Side-chain edits in a nanobody against SepF

The target was the cell division protein SepF from Fusobacteriaceae: MVADNNNVDIVFLKPSKFEDCVICAKYIKEDKIVNMNLSQLDDKDSRRVLDYVAGAIFITKADIVNVGNRIFCSVPVNKSFLNETDRESVRDYETEEEIIRG

The starting nanobody was: EVQLVESGGGLVQPGGSLTLSCAASGFTVSDYLMAWYRQAPGKKRELVAGITTDGITYYMDSVKGRFTISRDNAKNSVYLQMNSLRAEDTAVYYCATLLVESSVTELVWGQGTLVTVSS

Modelled complex:
Amino acid sequence: MVADNNNVDIVFLKPSKFEDCVICAKYIKEDKIVNMNLSQLDDKDSRRVLDYVAGAIFITKADIVNVGNRIFCSVPVNKSFLNETDRESVRDYETEEEIIRG
Amino acid sequence: EVQLVESGGGLVQPGGSLTLSCAASGFTVSDYLMAWYRQAPGKKRELVAGITTDGITYYMDSVKGRFTISRDNAKNSVYLQMNSLRAEDTAVYYCATLLVESSVTELVWGQGTLVTVSS
């Protein structure tokens, strides 16, 4: 089989400890679509992982997509996708204009 | 209630300076990665600058050396100091964060503040 990491377009990761952030950042820097499931981390370690991968996200200009249930997806700047979960309305339950928009 | 409110935008000449402010309520800004995005007419929203919980800062290449992101914990606010402004910096600027709290995750944005760089 000729498929390897260089042929993979999307990586699904479920870090179980902060140190797994290194693998998350690696694939983000490789311009993969990286789905990060933070559900095995507490709030503190989740924020630490996000702090760590921020550099890779900034460098690659990746889009951050909130998938829900502590799952975030980093999408490379040159990829298109649709998030049909009404991503705009998730941010603002208190504003009538934004509810209408979403 | 979680809210981000941007202010400080306006009309400025090329080479000028502006300071954008982002006032947060409903959460503590020092506990979260905070970022500034901008969106010019007809263009995709782009990440401009970020500041981590530990105070490490990141910038897009075209603004390095001209923009400075900072945080004032006493005012629960984030700032973007913009110097040496150029026409291509014209955009609506948004303050943003990823809230991770209990079992809920949320990408939070403000309403934006318009910066126009024109003679």

Every structure and outcome below was computed, and none was confirmed by experiment.

The first step was S103→Y/L107→Q, in the binder's CDR3 (numbering runs sequentially along each chain). S103 had only grazed target N69 and R70, and L107 target I64 and N66. Carrying both edits, the binder was predicted to attach less firmly, so the start remained the running best. The variant could not be placed reliably on the target, and neither edit could be singled out as the cause.

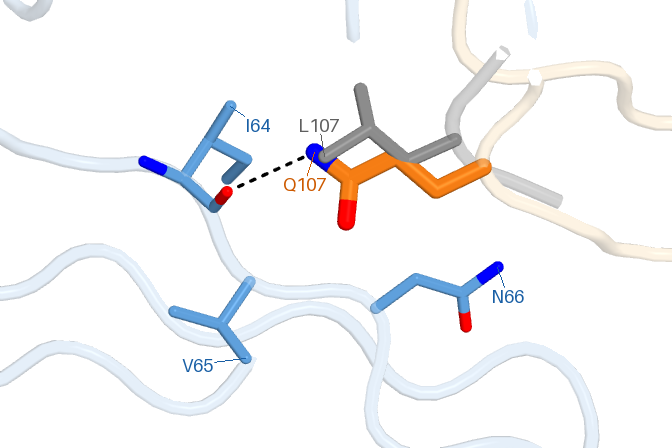
L107→Q beside target I64, V65 and N66, with the old side chain in gray, the new one in orange and target residues in blue. Only one of the repeated predictions is pictured each time, with dashes for its possible hydrogen bonds; the discussion ignores those that don't recur across predictions.

Next came S102→N, at a CDR3 serine that made backbone hydrogen bonds with target D43 and R70. Predicted binding held about level, and the serine stayed. Asparagine made the same bonds, probably because they depended little on the side chain.

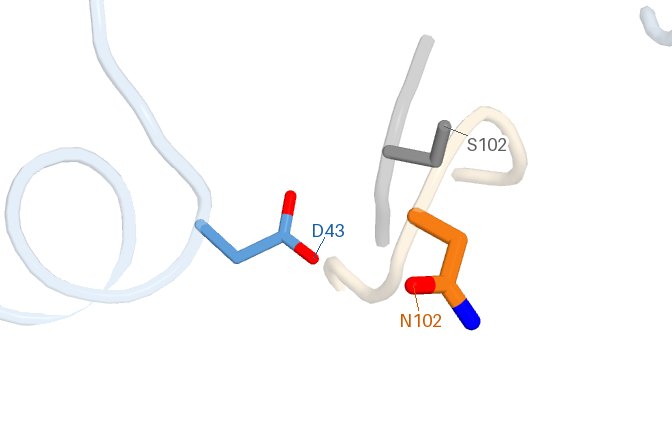
S102→N beside target D43.

T53→K replaced a CDR2 threonine that rested against target D51 and hydrogen-bonded to it through both side chain and backbone. What the edit did was sharply reduce predicted binding, and it was dropped. No dependable pose emerged. Lysine might seem a natural partner for aspartate, but its long side chain probably could not reproduce threonine's close fit.

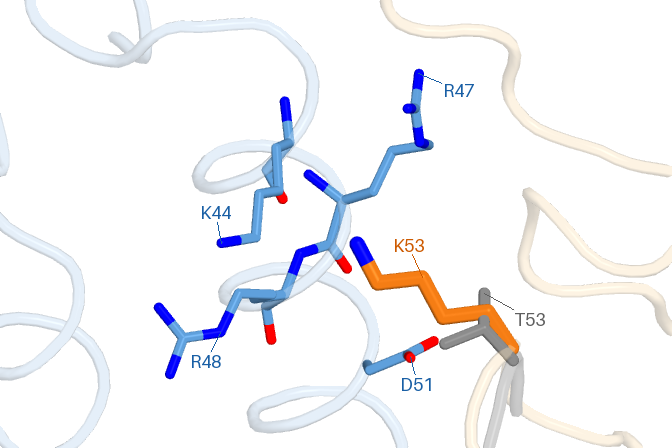
T53→K, laid onto the earlier design's pose, near target K44, R47, R48 and D51.

T105→S removed a methyl group from a CDR3 residue that hydrogen-bonded to target N66 and lay against target R70 and F72. Here the edit raised predicted binding, and the variant became the running best. Serine kept a hydrogen bond to N66 and the contact with F72, while bonding to the backbone of target G68 and R70 and, through its own backbone, to target N69. Binder framework residue R45 also gained a salt bridge with target D63. Losing the methyl may have let the hydroxyl settle closer to the target's loop.

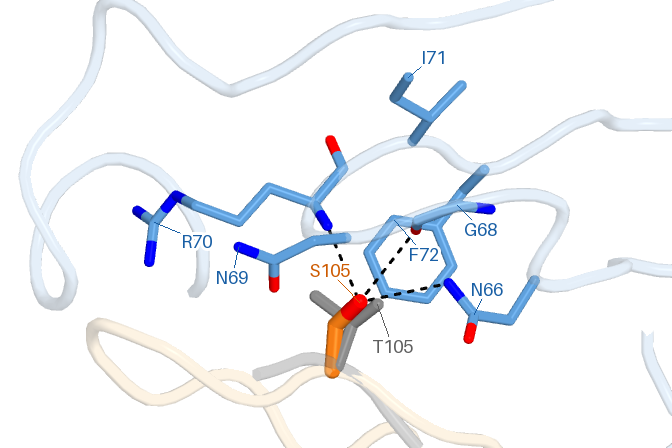
T105→S among target N66, G68, N69, R70 and F72.

L98→Y/V100→W enlarged two CDR3 residues. L98 had nestled against target L50, I64 and F72, while V100 touched F72 and made a backbone hydrogen bond to target R47. Introduced into the running best, the pair produced a large loss in predicted binding and was discarded. The complex could not be modelled with confidence. Two added aromatic groups may have crowded this hydrophobic patch, though their effects could not be separated.

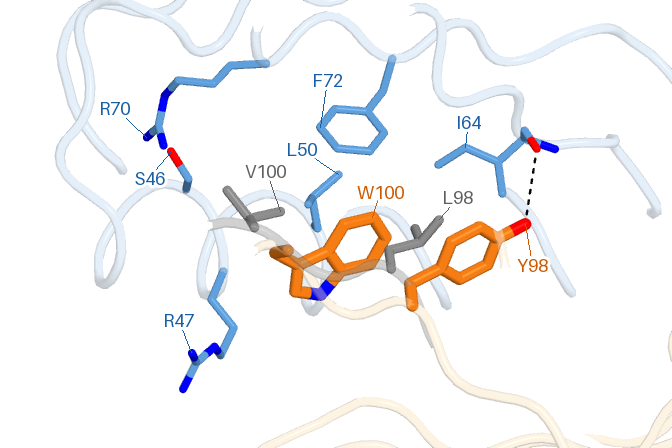
L98→Y/V100→W with target R47, L50, I64, R70 and F72.

L107→Y changed only the binder leucine that brushed target I64 and N66. In summary, it was a large predicted setback, and leucine stayed. There was no reliable pose, and the light original contacts did not explain so large an effect.

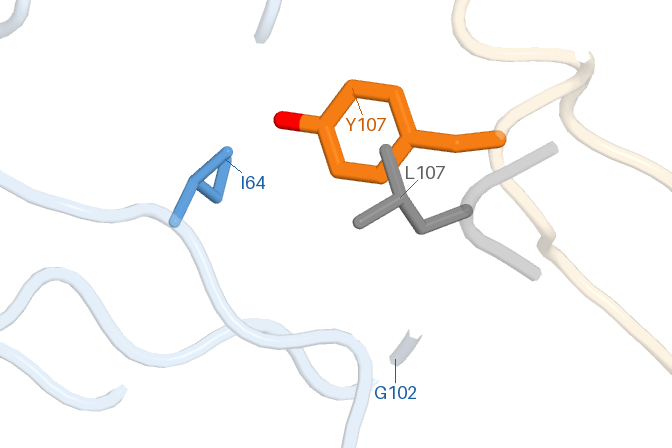
L107→Y near the target's I64 and G102.

The next step was V100→Y/L107→F. Binder V100 had contacted target R47 and F72, and L107 still lay at the fringe of target I64 and N66. With these edits, the binder was expected to attach far less firmly, and neither was kept. Its position on the target was uncertain. Together with the two preceding steps, this suggested that aromatic rings fitted poorly at one or both sites.

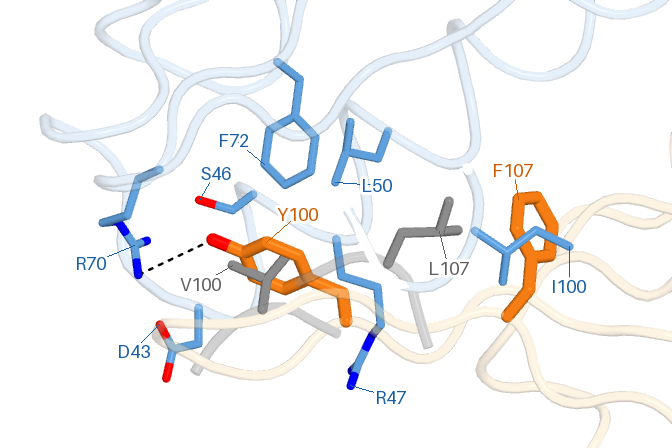
V100→Y/L107→F with target D43, S46, R47, L50, R70 and F72.

L98→I/E106→P altered the binder leucine lying against target L50, I64 and F72, along with a glutamate that scarcely reached target N66. Binding worsened greatly in the prediction, so the running best stood. No trustworthy pose was found. Isoleucine branches close to the backbone and proline restricts backbone rotation, so either might have distorted CDR3.

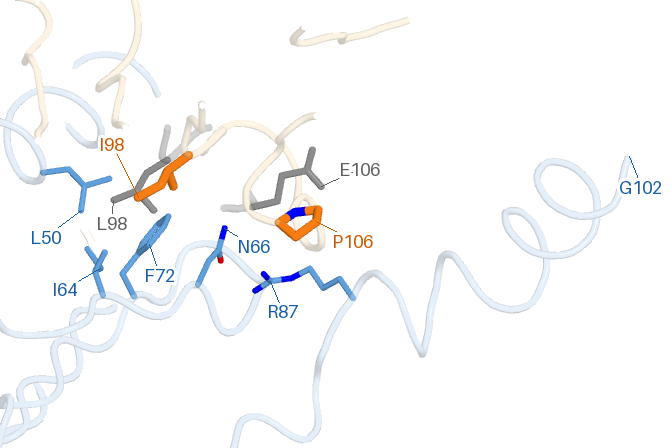
L98→I/E106→P with target L50, I64, N66 and F72.

Y59→I/E106→Y changed two peripheral binder residues, Y59 of CDR2 near target F58 and E106 near target N66. What the pair did was cut predicted binding severely, and it was set aside. The variant had no clear placement, and the faint contacts of the old residues offered no explanation.

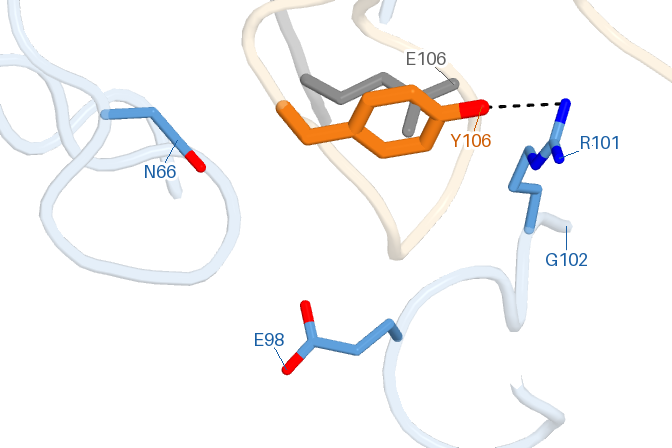
E106→Y near the target's N66, E98, R101 and G102.

In T52→S/L98→F, the CDR2 threonine had leaned on target D51, and the CDR3 leucine on target L50, I64 and F72. Here the edits lowered predicted binding and were not carried forward. Without a dependable pose, lost packing at D51 and an awkward fit of the phenyl ring both remained possible.

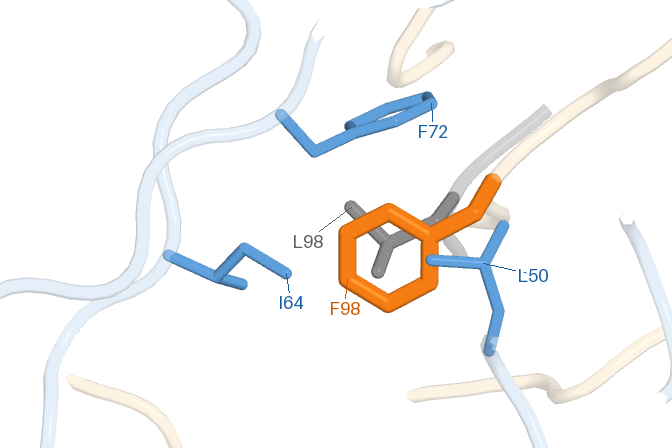
L98→F beside target L50, I64 and F72.

Y32→F took the hydroxyl off a CDR1 tyrosine that both packed against target R47 and hydrogen-bonded to it. Introduced into the running best, it produced a gain in predicted binding and was kept. Phenylalanine preserved the packing without the hydrogen bond, and the salt bridge to target D63 passed from binder R45 to binder K44. The ring seemed to be the useful part, although these contacts did not clearly explain the gain.

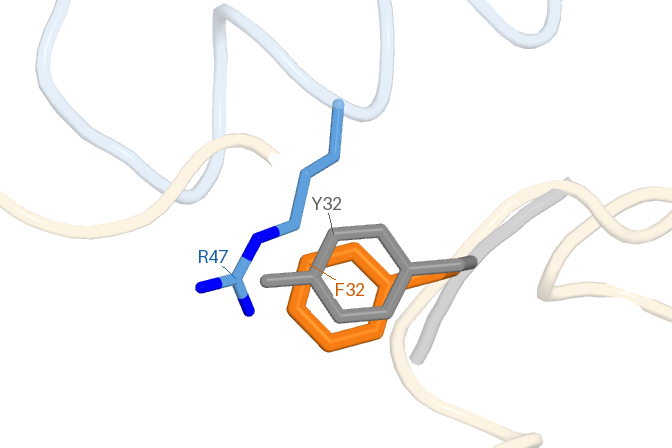
Y32→F beside target R47.

V100→S put a small polar residue where the binder's valine had packed against target R70 and F72 and made a backbone hydrogen bond to target R47. The predicted result was a large setback, and valine was retained. The variant could not be placed with confidence. Since serine offers the same backbone groups, the loss probably reflected the missing nonpolar side chain.

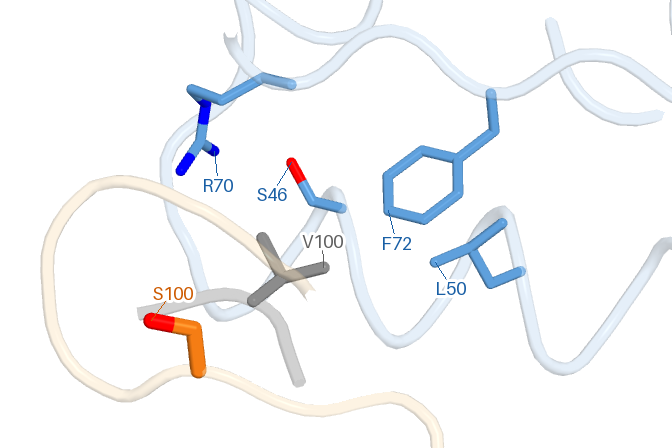
V100→S among target S46, L50, R70 and F72.

L98→W/S102→G changed the binder leucine on target L50, I64 and F72 and the serine whose backbone bonded to target D43 and R70. Carrying this pair, the binder was predicted to attach more firmly, and it became the running best. Glycine kept the backbone bonds. Tryptophan retained L50 and I64, left F72 and reached target A54 and I57. Binder L107 now packed against target I64 and F72, and binder V100 against target S46. In exchange, binder L33 lost its packing on A54, and binder S105 its bond to target N69 and packing on R70. The broad indole ring may have covered the hydrophobic surface more fully, but this step alone could not divide the credit.

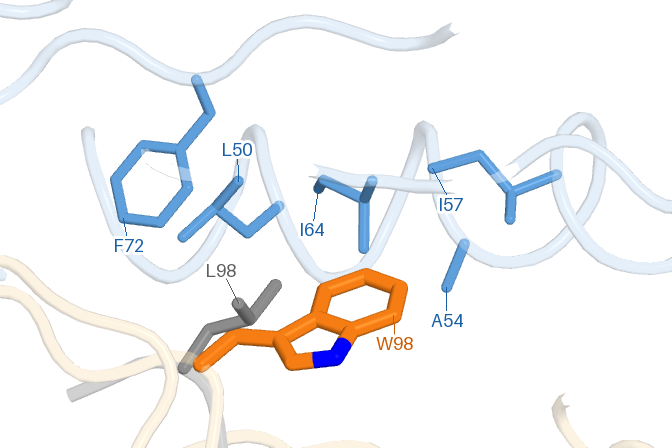
L98→W among target L50, A54, I57, I64 and F72.

L33→F/L99→F replaced two lightly engaged binder leucines, L33 of CDR1 near target L50, D51 and A54, and L99 of CDR3 near target F72. Modelled binding improved, and both edits entered the running best. F33 settled against A54, while F99 still only skimmed F72. A larger ring plausibly closed the gap to the small alanine, though neither edit was tested alone.

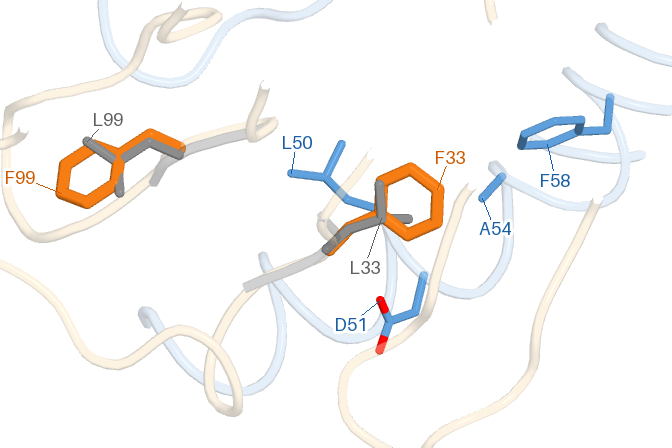
L33→F/L99→F with target L50, D51, A54 and F58.

W98→M put a flexible chain in place of the binder ring spanning target L50, A54, I57 and I64. What it did was reduce predicted binding, so tryptophan stayed. Methionine touched target L50, I64 and F72, as leucine had. Packing was also lost between binder Y58 and target A54, binder V100 and target F72, and binder L107 and target V65. This single edit supported the idea that tryptophan's reach to A54 and I57 mattered.

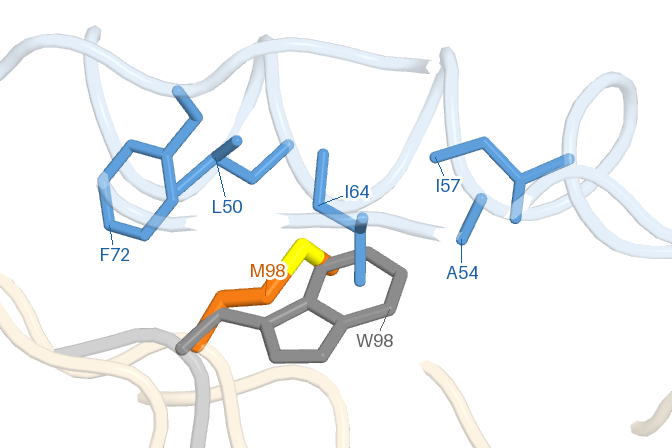
W98→M among target L50, A54, I57, I64 and F72.

D54→S removed a negative charge in CDR2 that sat close to the likewise negative target D51. Here the edit kept predicted binding roughly steady, and the running best was unchanged. Serine hardly met D51, and binder S103 gained a backbone hydrogen bond to target N69. The apparent repulsion had probably cost little.

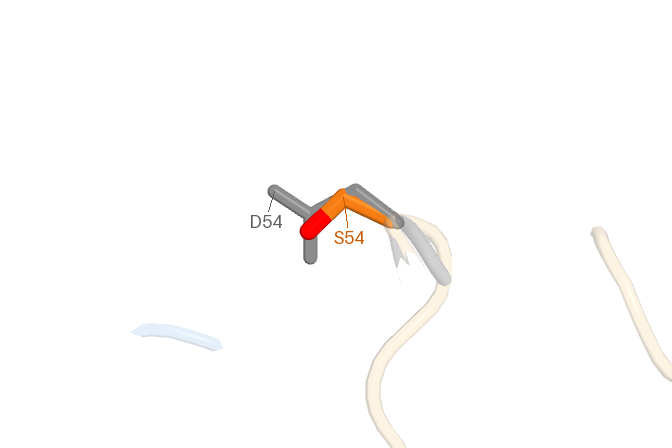
D54→S, with no target residue close enough to be drawn.

G102→R/L107→K brought positive charges into CDR3. G102 had made backbone bonds with target D43 and R70, and L107 by now rested on target I64, V65 and F72. Introduced into the running best, the pair produced a large loss in computed binding and was rejected. Neither new residue held a steady contact. Binder V100 lost its bond to target R47 and its packing on R70, and binder S105 its bond to target N66. Binder F99 gained a backbone bond to N66, while binder E101 came near the like charge of D43. The loop appeared to have shifted, perhaps because lysine suited the hydrophobic strand poorly or arginine lacked room.

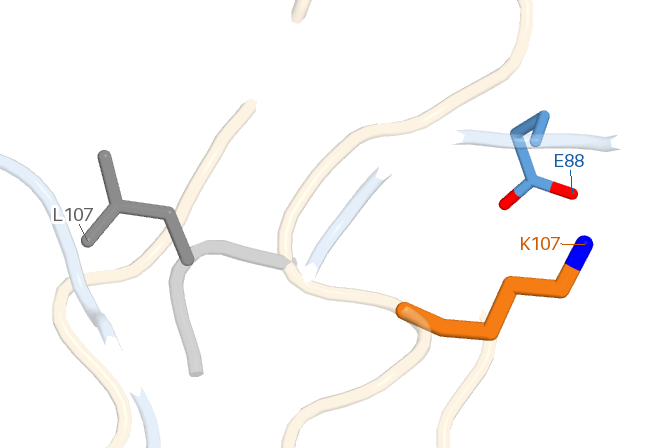
L107→K near target E88, with the old binder laid onto the new pose.

G102→Q/S105→H enlarged two small CDR3 residues. G102 had bonded to target D43 and R70, while S105 bonded to target N66, G68 and R70 and touched F72. The prediction, in short, was a large setback, and the running best stood. Glutamine kept only the backbone bond to D43. Histidine made a backbone bond to N66 and lay against R70 and F72, but lacked serine's side-chain bonds, and binder V100 lost its packing on R70. Added bulk at either site probably disturbed the fit against the target's loop.

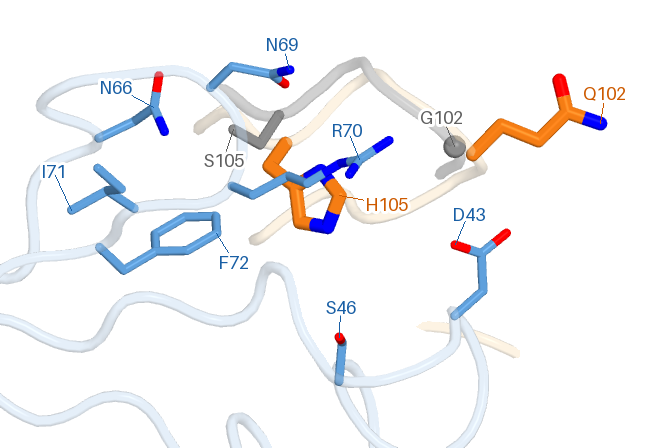
G102→Q/S105→H with target D43, N66, N69, R70 and F72.

The best design in the series carried Y32→F/L33→F/L98→W/L99→F/S102→G/T105→S. It was predicted to bind far better than the start, with a confidently modelled interface. Its sequence was: EVQLVESGGGLVQPGGSLTLSCAASGFTVSDFFMAWYRQAPGKKRELVAGITTDGITYYMDSVKGRFTISRDNAKNSVYLQMNSLRAEDTAVYYCATWFVEGSVSELVWGQGTLVTVSS

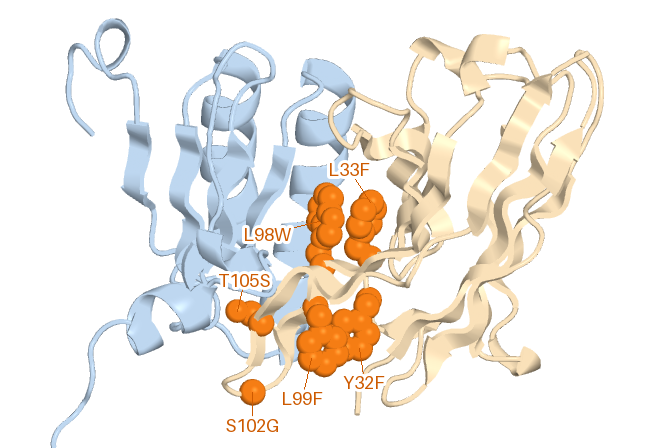
The whole final complex, with the target in pale blue, the binder in pale orange and the side chains that differ from the start as orange spheres.

Against this target, the predictions favored a CDR3 that combined hydrophobic packing with close hydrogen bonding. Binder position 98 did best with tryptophan across target L50, A54, I57 and I64. Moderate aliphatic side chains suited its neighbors on that surface: valine at 100 against target S46, R70 and F72, and leucine at 107 against target I64, V65 and F72. Position 105 favored a small hydroxyl able to reach target N66 and the adjoining loop. Position 102 worked through its backbone, with glycine, serine and asparagine all keeping the bonds to target D43 and R70.

Along the target's helix, the favored design set the aromatic rings of binder F32 on R47, F33 on A54, and Y58 on A54, G55 and F58. The short binder threonines T52 and T53 met target D51, and binder E101 paired with R47. From the framework, L47 covered target F58 and K44 formed a salt bridge with target D63. Binder positions 44, 47, 58 and 101 were never edited, so their importance rested on modelled contacts alone.

The predictions argued most directly against lysine at binder position 53, serine at 100, tyrosine at 107 and, less strongly, methionine at 98. Paired edits also cast doubt on aromatics at 100, long side chains at 102, histidine at 105, replacements for E106, and polar or charged residues at 107. Even a residue with little modelled contact was not necessarily safe to change.